Scientist: The target is an archaeal YbaK/aminoacyl-tRNA synthetase-associated domain-containing protein, and the binder is a nanobody.

The target sequence is MGILQLKLIKELLDGNKIFYNVSEHEPVYTSEQAARVRGVDLKTGVKALVLRREDGGYVMGLVAGDRKIDLKKLAGVVGTKKLRLASPQEVLEITGCEVGSVHPFGNLHGLPVYLDSSILENDMVNFNAGLHTVSIQMKAKDLIKVIKPVIDSFSRL

The starting nanobody is QVQLVETGGGSVQAGDSLTLSCAASERNSNIYKMGWYRQVPGKEREPVAALYLPVGLTNYADSVEGRFTISRDNAKNTMYLRMSSLKPEDTAVYYCAAVGMRNGRGAYIYWGQGTQVTVSS

In silico complex, binder last:
Amino acid sequence: MGILQLKLIKELLDGNKIFYNVSEHEPVYTSEQAARVRGVDLKTGVKALVLRREDGGYVMGLVAGDRKIDLKKLAGVVGTKKLRLASPQEVLEITGCEVGSVHPFGNLHGLPVYLDSSILENDMVNFNAGLHTVSIQMKAKDLIKVIKPVIDSFSRL
Amino acid sequence: QVQLVETGGGSVQAGDSLTLSCAASERNSNIYKMGWYRQVPGKEREPVAALYLPVGLTNYADSVEGRFTISRDNAKNTMYLRMSSLKPEDTAVYYCAAVGMRNGRGAYIYWGQGTQVTVSS
């Protein structure tokens, strides 16, 4: 399931002539594990969270690896009364990825993407590429160029 | 909004072939992914095959790889699942599904009603 996601990401980035690095590593399941294996600061990680609106639609929230999503703030940014994290089954059905391996390119799934402004404090960002064993590194500005997210503040330490 | 209608289910013998069809109608939605899922009573729905429309890439569950083929006729807006070398373990209700964006509000998943496939020894 996730190898197809990596292929889709590469085609998207190559099609936009974006420079990126791909690395393989032992499986990681948390942002802390990922930062350790990648040898980078936790804050450079991008967590991709799938969230469900009250009306049954899904959106994606991106927060830095050292941050926690503030669901109430994000609900306000999205313009919905309530948001909840999608279940593991919902994540699989929407993204084709397992929880913990979801990549930030929600535009490939038709997900509106909301990016927390703390991510922009980094020059380079790191994230899972649809697999627990594969990471991509690229410039934060290029991530924005490709995804075209709504940028706002919806995280806390 | 997307409406999905499955056809082509039925009862067959092990080793037979069967083709499922899923006709889609779209209103105010761009479809990003279509696929087939199956469900055995008492278990969660499991993915069988997926088609990612912007690129046309396909993906299959390990249990059906090499036996099942997903395809789409864009002119008829119809997706197919060709199932060959069927096994009793393939017995399930088969659902087609689509993921699409509606008016920029979110991605929505749409399900068909399901069609029974029964494979006898």

Where does it sit?

Colleague: Across the target's N-terminal helix, a helix bearing Glu93 and Ile94, and the stretches Arg53 to Tyr58 and His109 to Pro112. Numbering is sequential along each chain, with no antibody scheme. All structures and outcomes here are computed predictions, not measurements.

Scientist: Each step mutates the incumbent, the best nanobody so far, and is compared with it. What about p.Tyr52Glu/p.Gly106Asp?

Colleague: In CDR2, Tyr52 packs against target Leu4 and Leu8 and hydrogen-bonds to Gln5. In CDR3, Gly106 grazes target Tyr58, Val59, Gly110 and Pro112. The pair is predicted to destabilize the complex greatly, and no reliable pose emerges. Burying carboxylates beside nonpolar groups is plausibly costly.

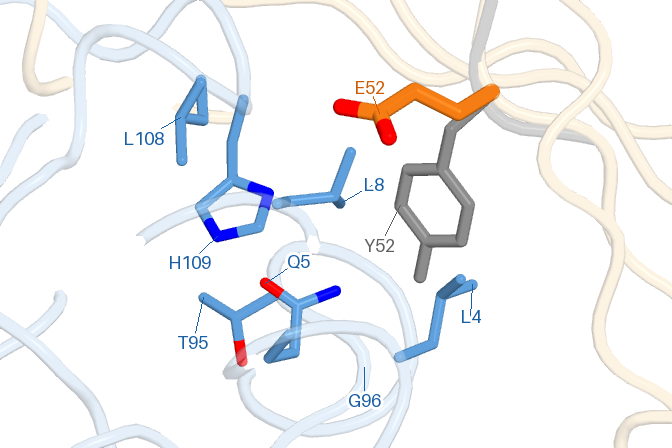
Binder p.Tyr52Glu near target Leu4, Gln5 and Leu8, with the old side chain gray, the new one orange and target residues blue. Dashes in these pictures mark polar contacts in a single prediction; the text counts only contacts that most of the models share.

Scientist: And p.Leu57Val/p.Arg105Tyr?

Colleague: CDR2's Leu57 lies against target Leu4, Lys7 and Leu8. CDR3's Arg105 forms a salt bridge with target Asp55 and a backbone hydrogen bond to Arg53, despite their like charges. The prediction is a less stable complex. Valine reaches only Leu4 and tyrosine makes glancing contacts, so either loss could matter.

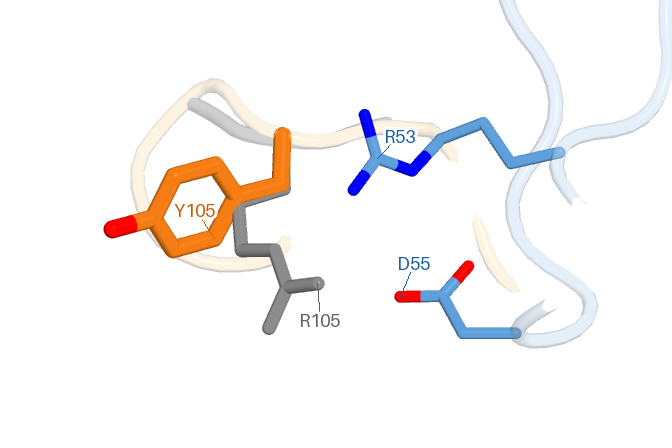
Binder p.Arg105Tyr beside target Arg53 and Asp55.

Scientist: What does p.Arg105Gln/p.Tyr108Met do?

Colleague: Like Arg105, CDR3's Tyr108 engages target Asp55, hydrogen-bonding to it while covering Asp55 through Gly57. Marked destabilization is predicted. Glutamine merely brushes the target and methionine keeps only Gly56. Losing both links to Asp55 at once may be responsible.

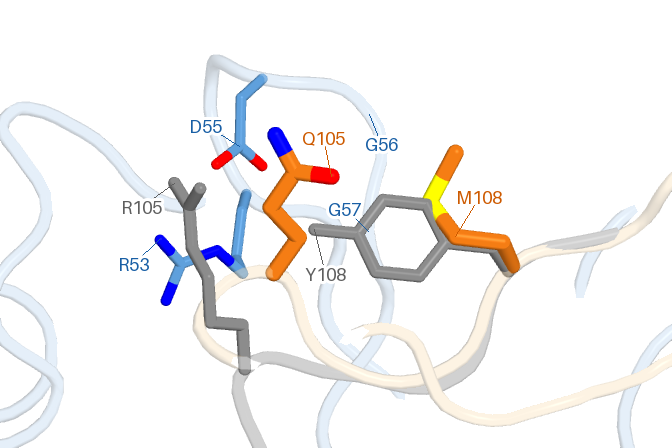
Binder p.Arg105Gln/p.Tyr108Met with target Arg53 and Asp55 through Gly57.

Scientist: How about p.Tyr52Arg/p.Tyr108Trp?

Colleague: These replace the tyrosines on the target's N-terminal helix and at its Asp55. The complex is predicted to be much less stable, with no trustworthy placement. Charge among leucines or a bulkier ring could be the cause.

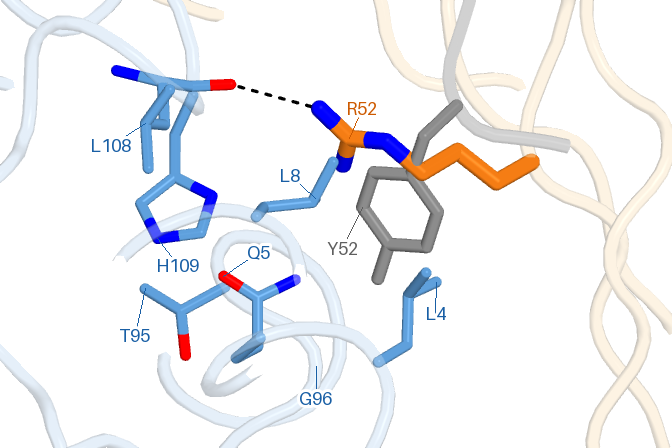
Binder p.Tyr52Arg near target Leu4, Gln5 and Leu8.

Scientist: What follows from p.Tyr32Phe/p.Gly106Asn?

Colleague: CDR1's Tyr32 rests on target His109 and Gly110, while Gly106 only skims the surface. Together they are predicted to destabilize the complex strongly. Phenylalanine keeps just Gly110, and asparagine gains a hydrogen bond to target Arg53. The contacts don't readily explain so large a drop.

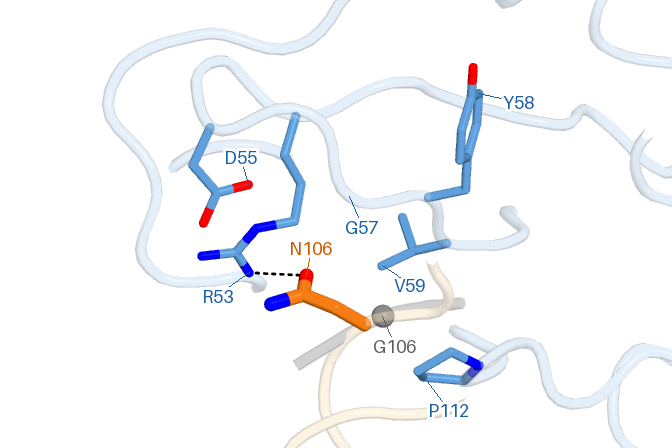
Binder p.Gly106Asn near target Arg53, Gly57 and Val59.

Scientist: And p.Val99Ile/p.Ile109Leu?

Colleague: Both CDR3 residues lean on target Ile94. Predicted stability is essentially unchanged, so the incumbent stays. Both replacements still meet Ile94, and leucine also reaches Glu93. The swaps probably preserve the hydrophobic packing.

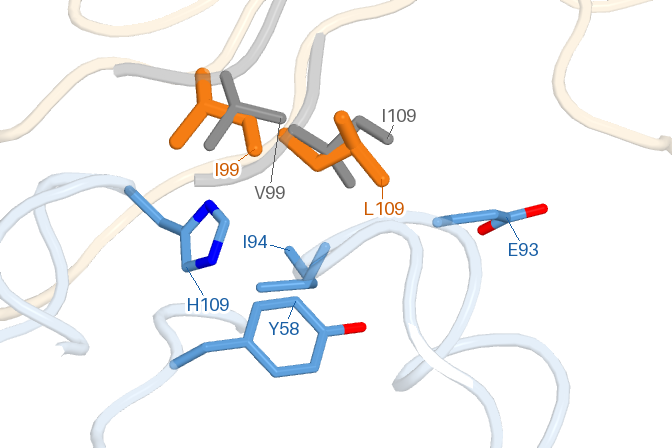
Binder p.Val99Ile/p.Ile109Leu around target Glu93 and Ile94.

Scientist: What about p.Arg105Lys/p.Gly106Ala?

Colleague: Arg105 holds target Asp55 and Arg53, and Gly106 has only faint contacts. This pair is predicted to stabilize the complex and becomes the incumbent. Lysine hardly touches the target, so the salt bridge is dispensable here. Alanine packs against target Arg53 and Gly57, and binder Lys33 gains a hydrogen bond to target His109. A methyl group may fill a small gap and stiffen the loop, though neither mutation is isolated.

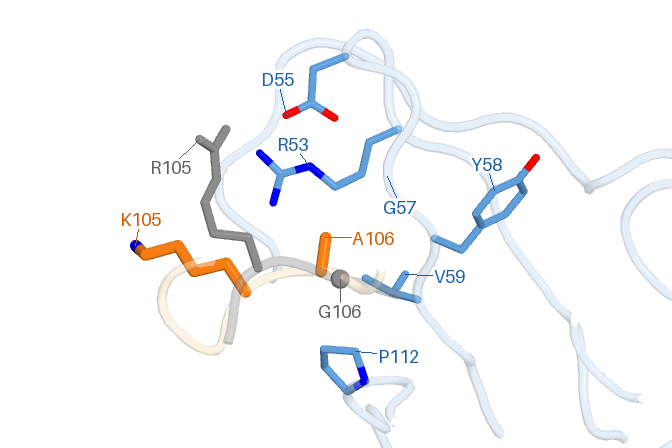
Binder p.Arg105Lys/p.Gly106Ala near target Arg53, Asp55 and Gly57.

Scientist: Where does p.Lys33Thr/p.Ala107Pro lead?

Colleague: CDR1's Lys33 hydrogen-bonds to target His109 and the Ile94 backbone. CDR3's Ala107 pairs backbone to backbone with target Tyr58 and touches Leu111. Severe destabilization is predicted, without a dependable pose. Threonine is probably too short for lysine's bonds, and proline lacks the amide hydrogen that backbone pairing may need.

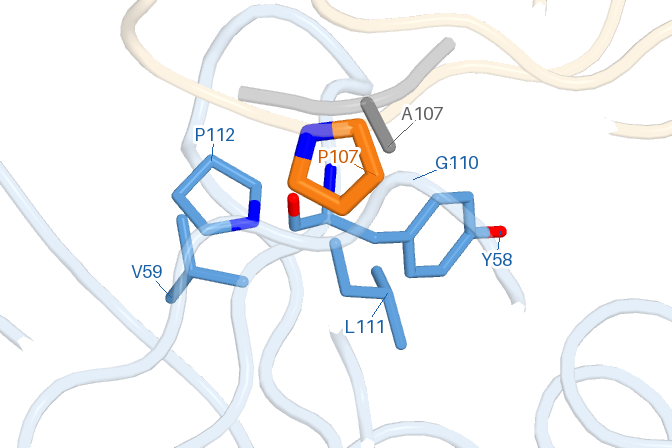
Binder p.Ala107Pro near target Tyr58 and Leu111.

Scientist: And p.Tyr32Leu/p.Ile109Ser?

Colleague: Tyr32 now rests on target Gly110, and Ile109 only brushes target Tyr58 and Glu93. These are predicted to destabilize the complex substantially. Both new side chains make marginal contact, and binder Lys33 and Tyr52 lose target His109. The damage may therefore be partly indirect.

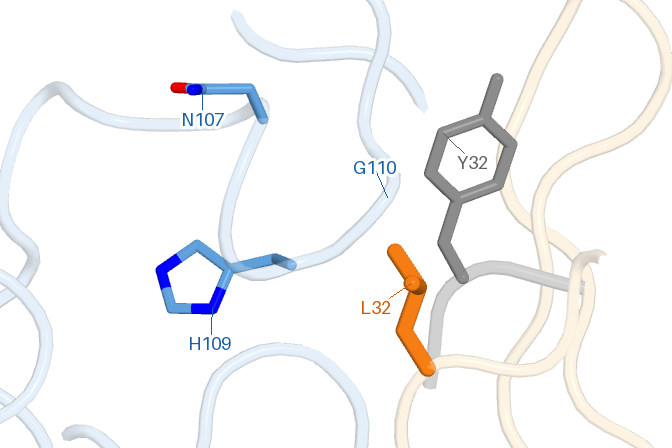
Binder p.Tyr32Leu near target Asn107, His109 and Gly110.

Scientist: How does p.Asn59Thr/p.Ala106Asp fare?

Colleague: CDR2's Asn59 contacts target Leu4, and Ala106 sits against target Arg53 and Gly57. Predicted stability falls sharply, and the pose is uncertain. Aspartate might seem to suit the arginine, but may be too large or polar for this spot.

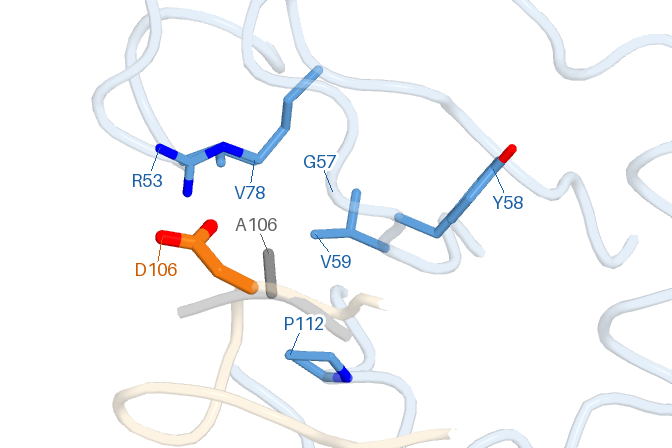
Binder p.Ala106Asp near target Arg53, Gly57 and Val59.

Scientist: And p.Asn59Thr/p.Ile109Thr?

Colleague: Asn59 meets target Leu4, while Ile109 skims target Tyr58 and Glu93. Again the complex is predicted to be greatly destabilized, with no convincing pose. Both steps with Thr59 end this way, which casts suspicion on it without isolating it.

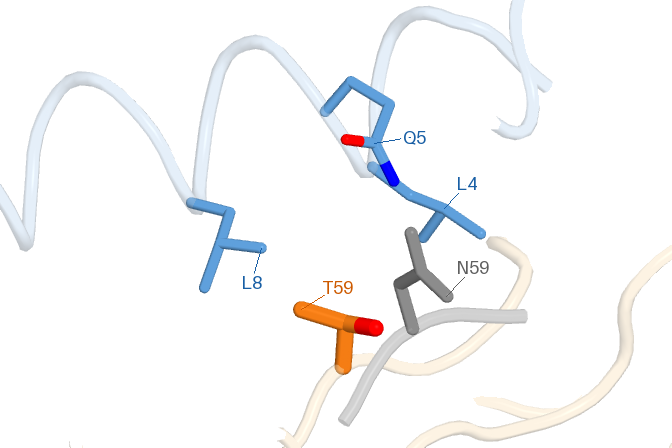
Binder p.Asn59Thr near target Leu4, Gln5 and Leu8.

Scientist: What does p.Val99Ile do alone?

Colleague: In this incumbent, Val99 just grazes target His109. The mutation is predicted to stabilize the complex and is carried forward. Isoleucine packs against target Ile94, its extra carbon apparently closing a gap. It brought no gain earlier alongside p.Ile109Leu, when valine already reached Ile94, so context seems to matter.

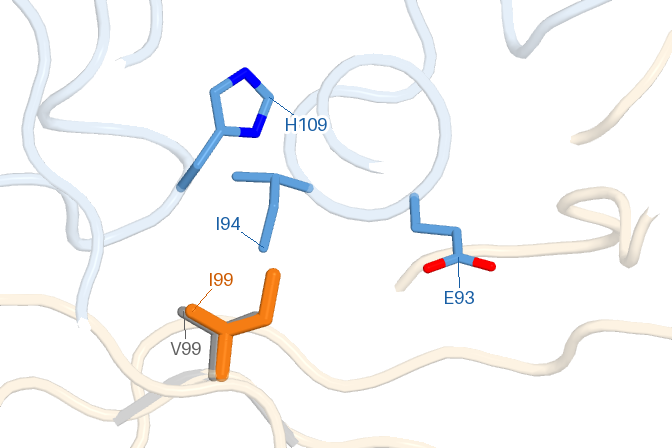
Binder p.Val99Ile near target Glu93, Ile94 and His109.

Scientist: How about p.Tyr32Gln/p.Pro54Ile?

Colleague: Tyr32 lies on target Gly110, and CDR2's Pro54 has no lasting target contact. A more stable complex is predicted, making this the incumbent. Glutamine retains Gly110, isoleucine meets target Asn107 and Leu108, and binder Val55 gains target Glu11 and Leu12. Wider hydrophobic packing is a plausible reason, though the credit can't be divided.

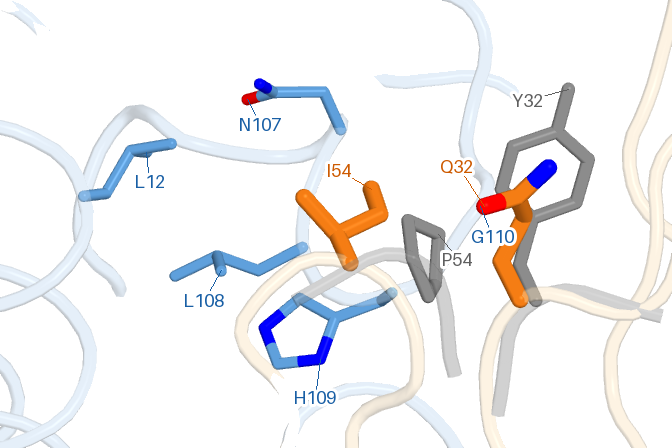
Binder p.Tyr32Gln/p.Pro54Ile near target Leu12, Asn107, Leu108 and Gly110.

Scientist: And p.Tyr52Lys?

Colleague: Tyr52 now hydrogen-bonds to target Gln5 and nestles against Leu8, Leu108 and His109. This single mutation is predicted to destabilize the complex heavily. Lysine keeps the leucines but loses Gln5 and His109, and binder Lys33 also lets go of His109. The site seems to need both tyrosine's ring and its hydroxyl.

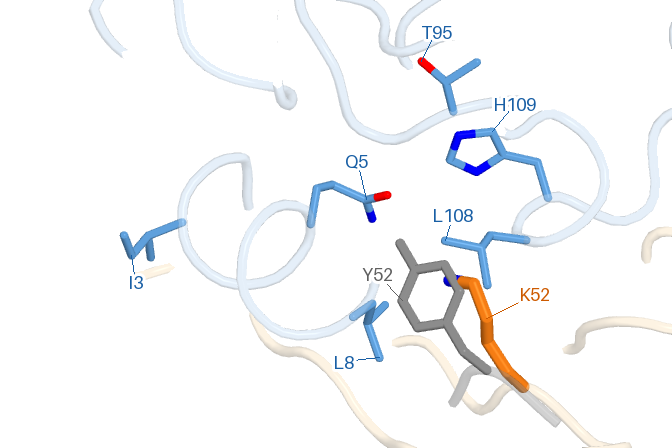
Binder p.Tyr52Lys among target Gln5, Leu8, Leu108 and His109.

Scientist: What about p.Tyr52Phe/p.Ala107Val?

Colleague: Tyr52 has those same partners, and Ala107 contacts target Tyr58 and Leu111. The predicted destabilization is large. Phenylalanine touches target Leu4 and Leu8 but cannot hydrogen-bond to Gln5. Valine keeps alanine's contacts and adds Gly110, while binder Val55 and Ala106 lose some packing. The missing hydroxyl or valine's bulk could shift the loops.

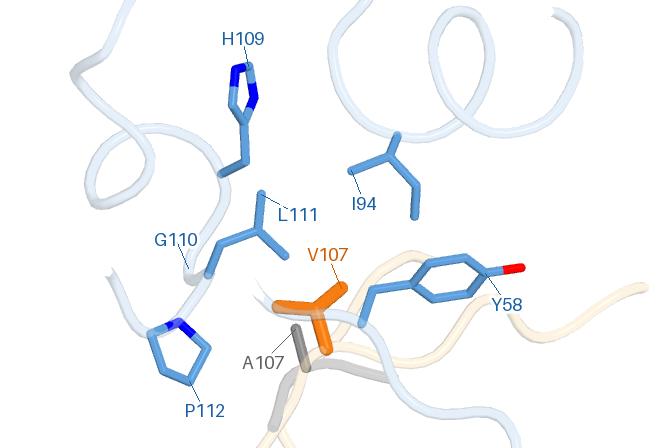
Binder p.Ala107Val near target Tyr58, Gly110 and Leu111.

Scientist: And p.Leu57Ile?

Colleague: Leu57 lies along target Lys7, Leu8 and Glu11. No real change in stability is predicted, and the incumbent stands. Isoleucine loses Lys7 but keeps the others, so a similar-sized hydrophobe apparently suffices.

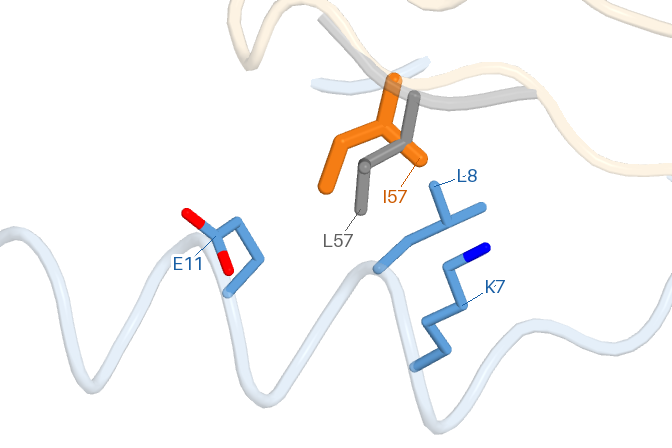
Binder p.Leu57Ile beside target Lys7, Leu8 and Glu11.

Scientist: What does p.Tyr108Asn do?

Colleague: Tyr108 still hydrogen-bonds to target Asp55 and covers Gly56 and Gly57. The complex is predicted to be about as stable, so tyrosine stays. Asparagine scarcely touches the glycines, but binder Arg102 gains a hydrogen bond to the target's Gly56 backbone, perhaps compensating. That cautions against blaming this position alone for the earlier losses.

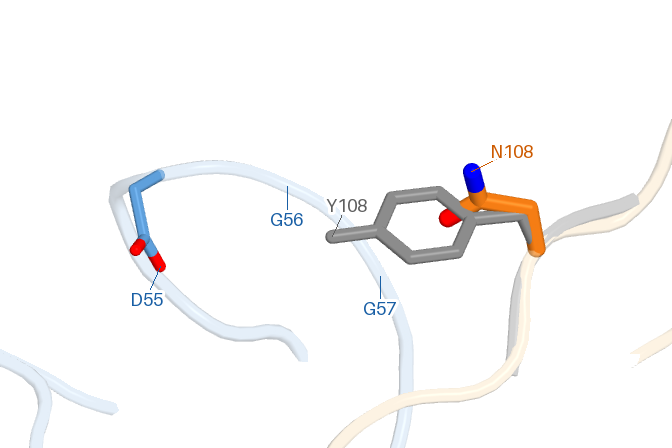
Binder p.Tyr108Asn beside target Asp55, Gly56 and Gly57.

Scientist: And p.Leu57Arg/p.Ala106Trp?

Colleague: Leu57 contacts target Lys7, Leu8 and Glu11, and Ala106 contacts target Arg53 and Gly57. The pair is predicted to destabilize the complex profoundly, leaving no credible pose. Tryptophan probably overfills alanine's space, and arginine may be repelled by Lys7.

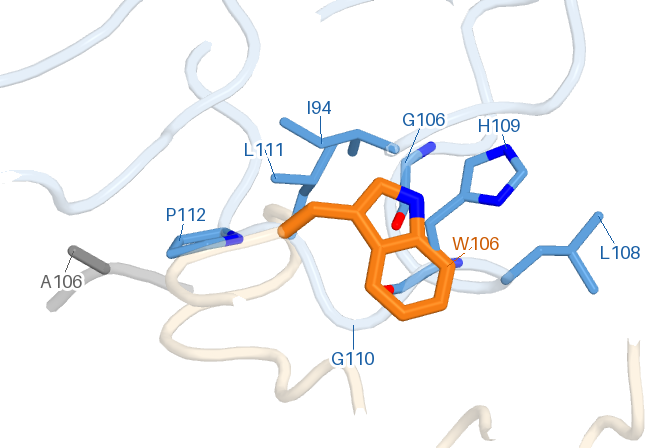
Binder p.Ala106Trp near target Gly110, Leu111 and Pro112.

Scientist: Which design comes out best?

Colleague: The one with p.Tyr32Gln/p.Pro54Ile/p.Val99Ile/p.Arg105Lys/p.Gly106Ala. It is predicted to form a far more stable complex than the start, with a confidently modelled interface.

Its sequence is QVQLVETGGGSVQAGDSLTLSCAASERNSNIQKMGWYRQVPGKEREPVAALYLIVGLTNYADSVEGRFTISRDNAKNTMYLRMSSLKPEDTAVYYCAAIGMRNGKAAYIYWGQGTQVTVSS

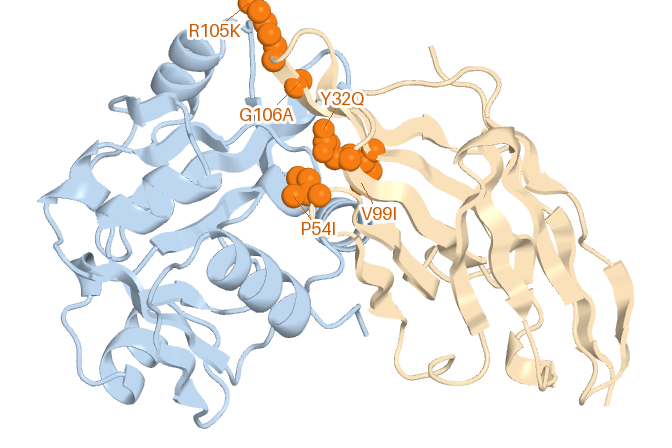
The whole final complex, with the target pale blue, the binder pale orange and side chains that differ from the start as orange spheres.

Scientist: So what does this target want from a binder?

Colleague: The predictions favor Tyr52, bonded to target Gln5 and packed against Leu8, Leu108 and His109, with aliphatic side chains nearby at binder positions 54, 55 and 57. They favor Ile99 against target Ile94, Lys33 reaching target His109, and small residues at binder 106 and 107, preserving the backbone bond to target Tyr58. Binder Asn59 stays on the N-terminal helix, while framework Tyr37, Arg45 and Trp111 gather around target Glu93. Binder position 32 accepts glutamine, 105 lysine and 108 asparagine.

The clearest thing to avoid is replacing Tyr52, especially with a charged residue. On evidence from paired mutations only, the predictions also disfavor anything larger than alanine at binder 106 or 107, threonine at 33 or 59, and small polar residues at 109.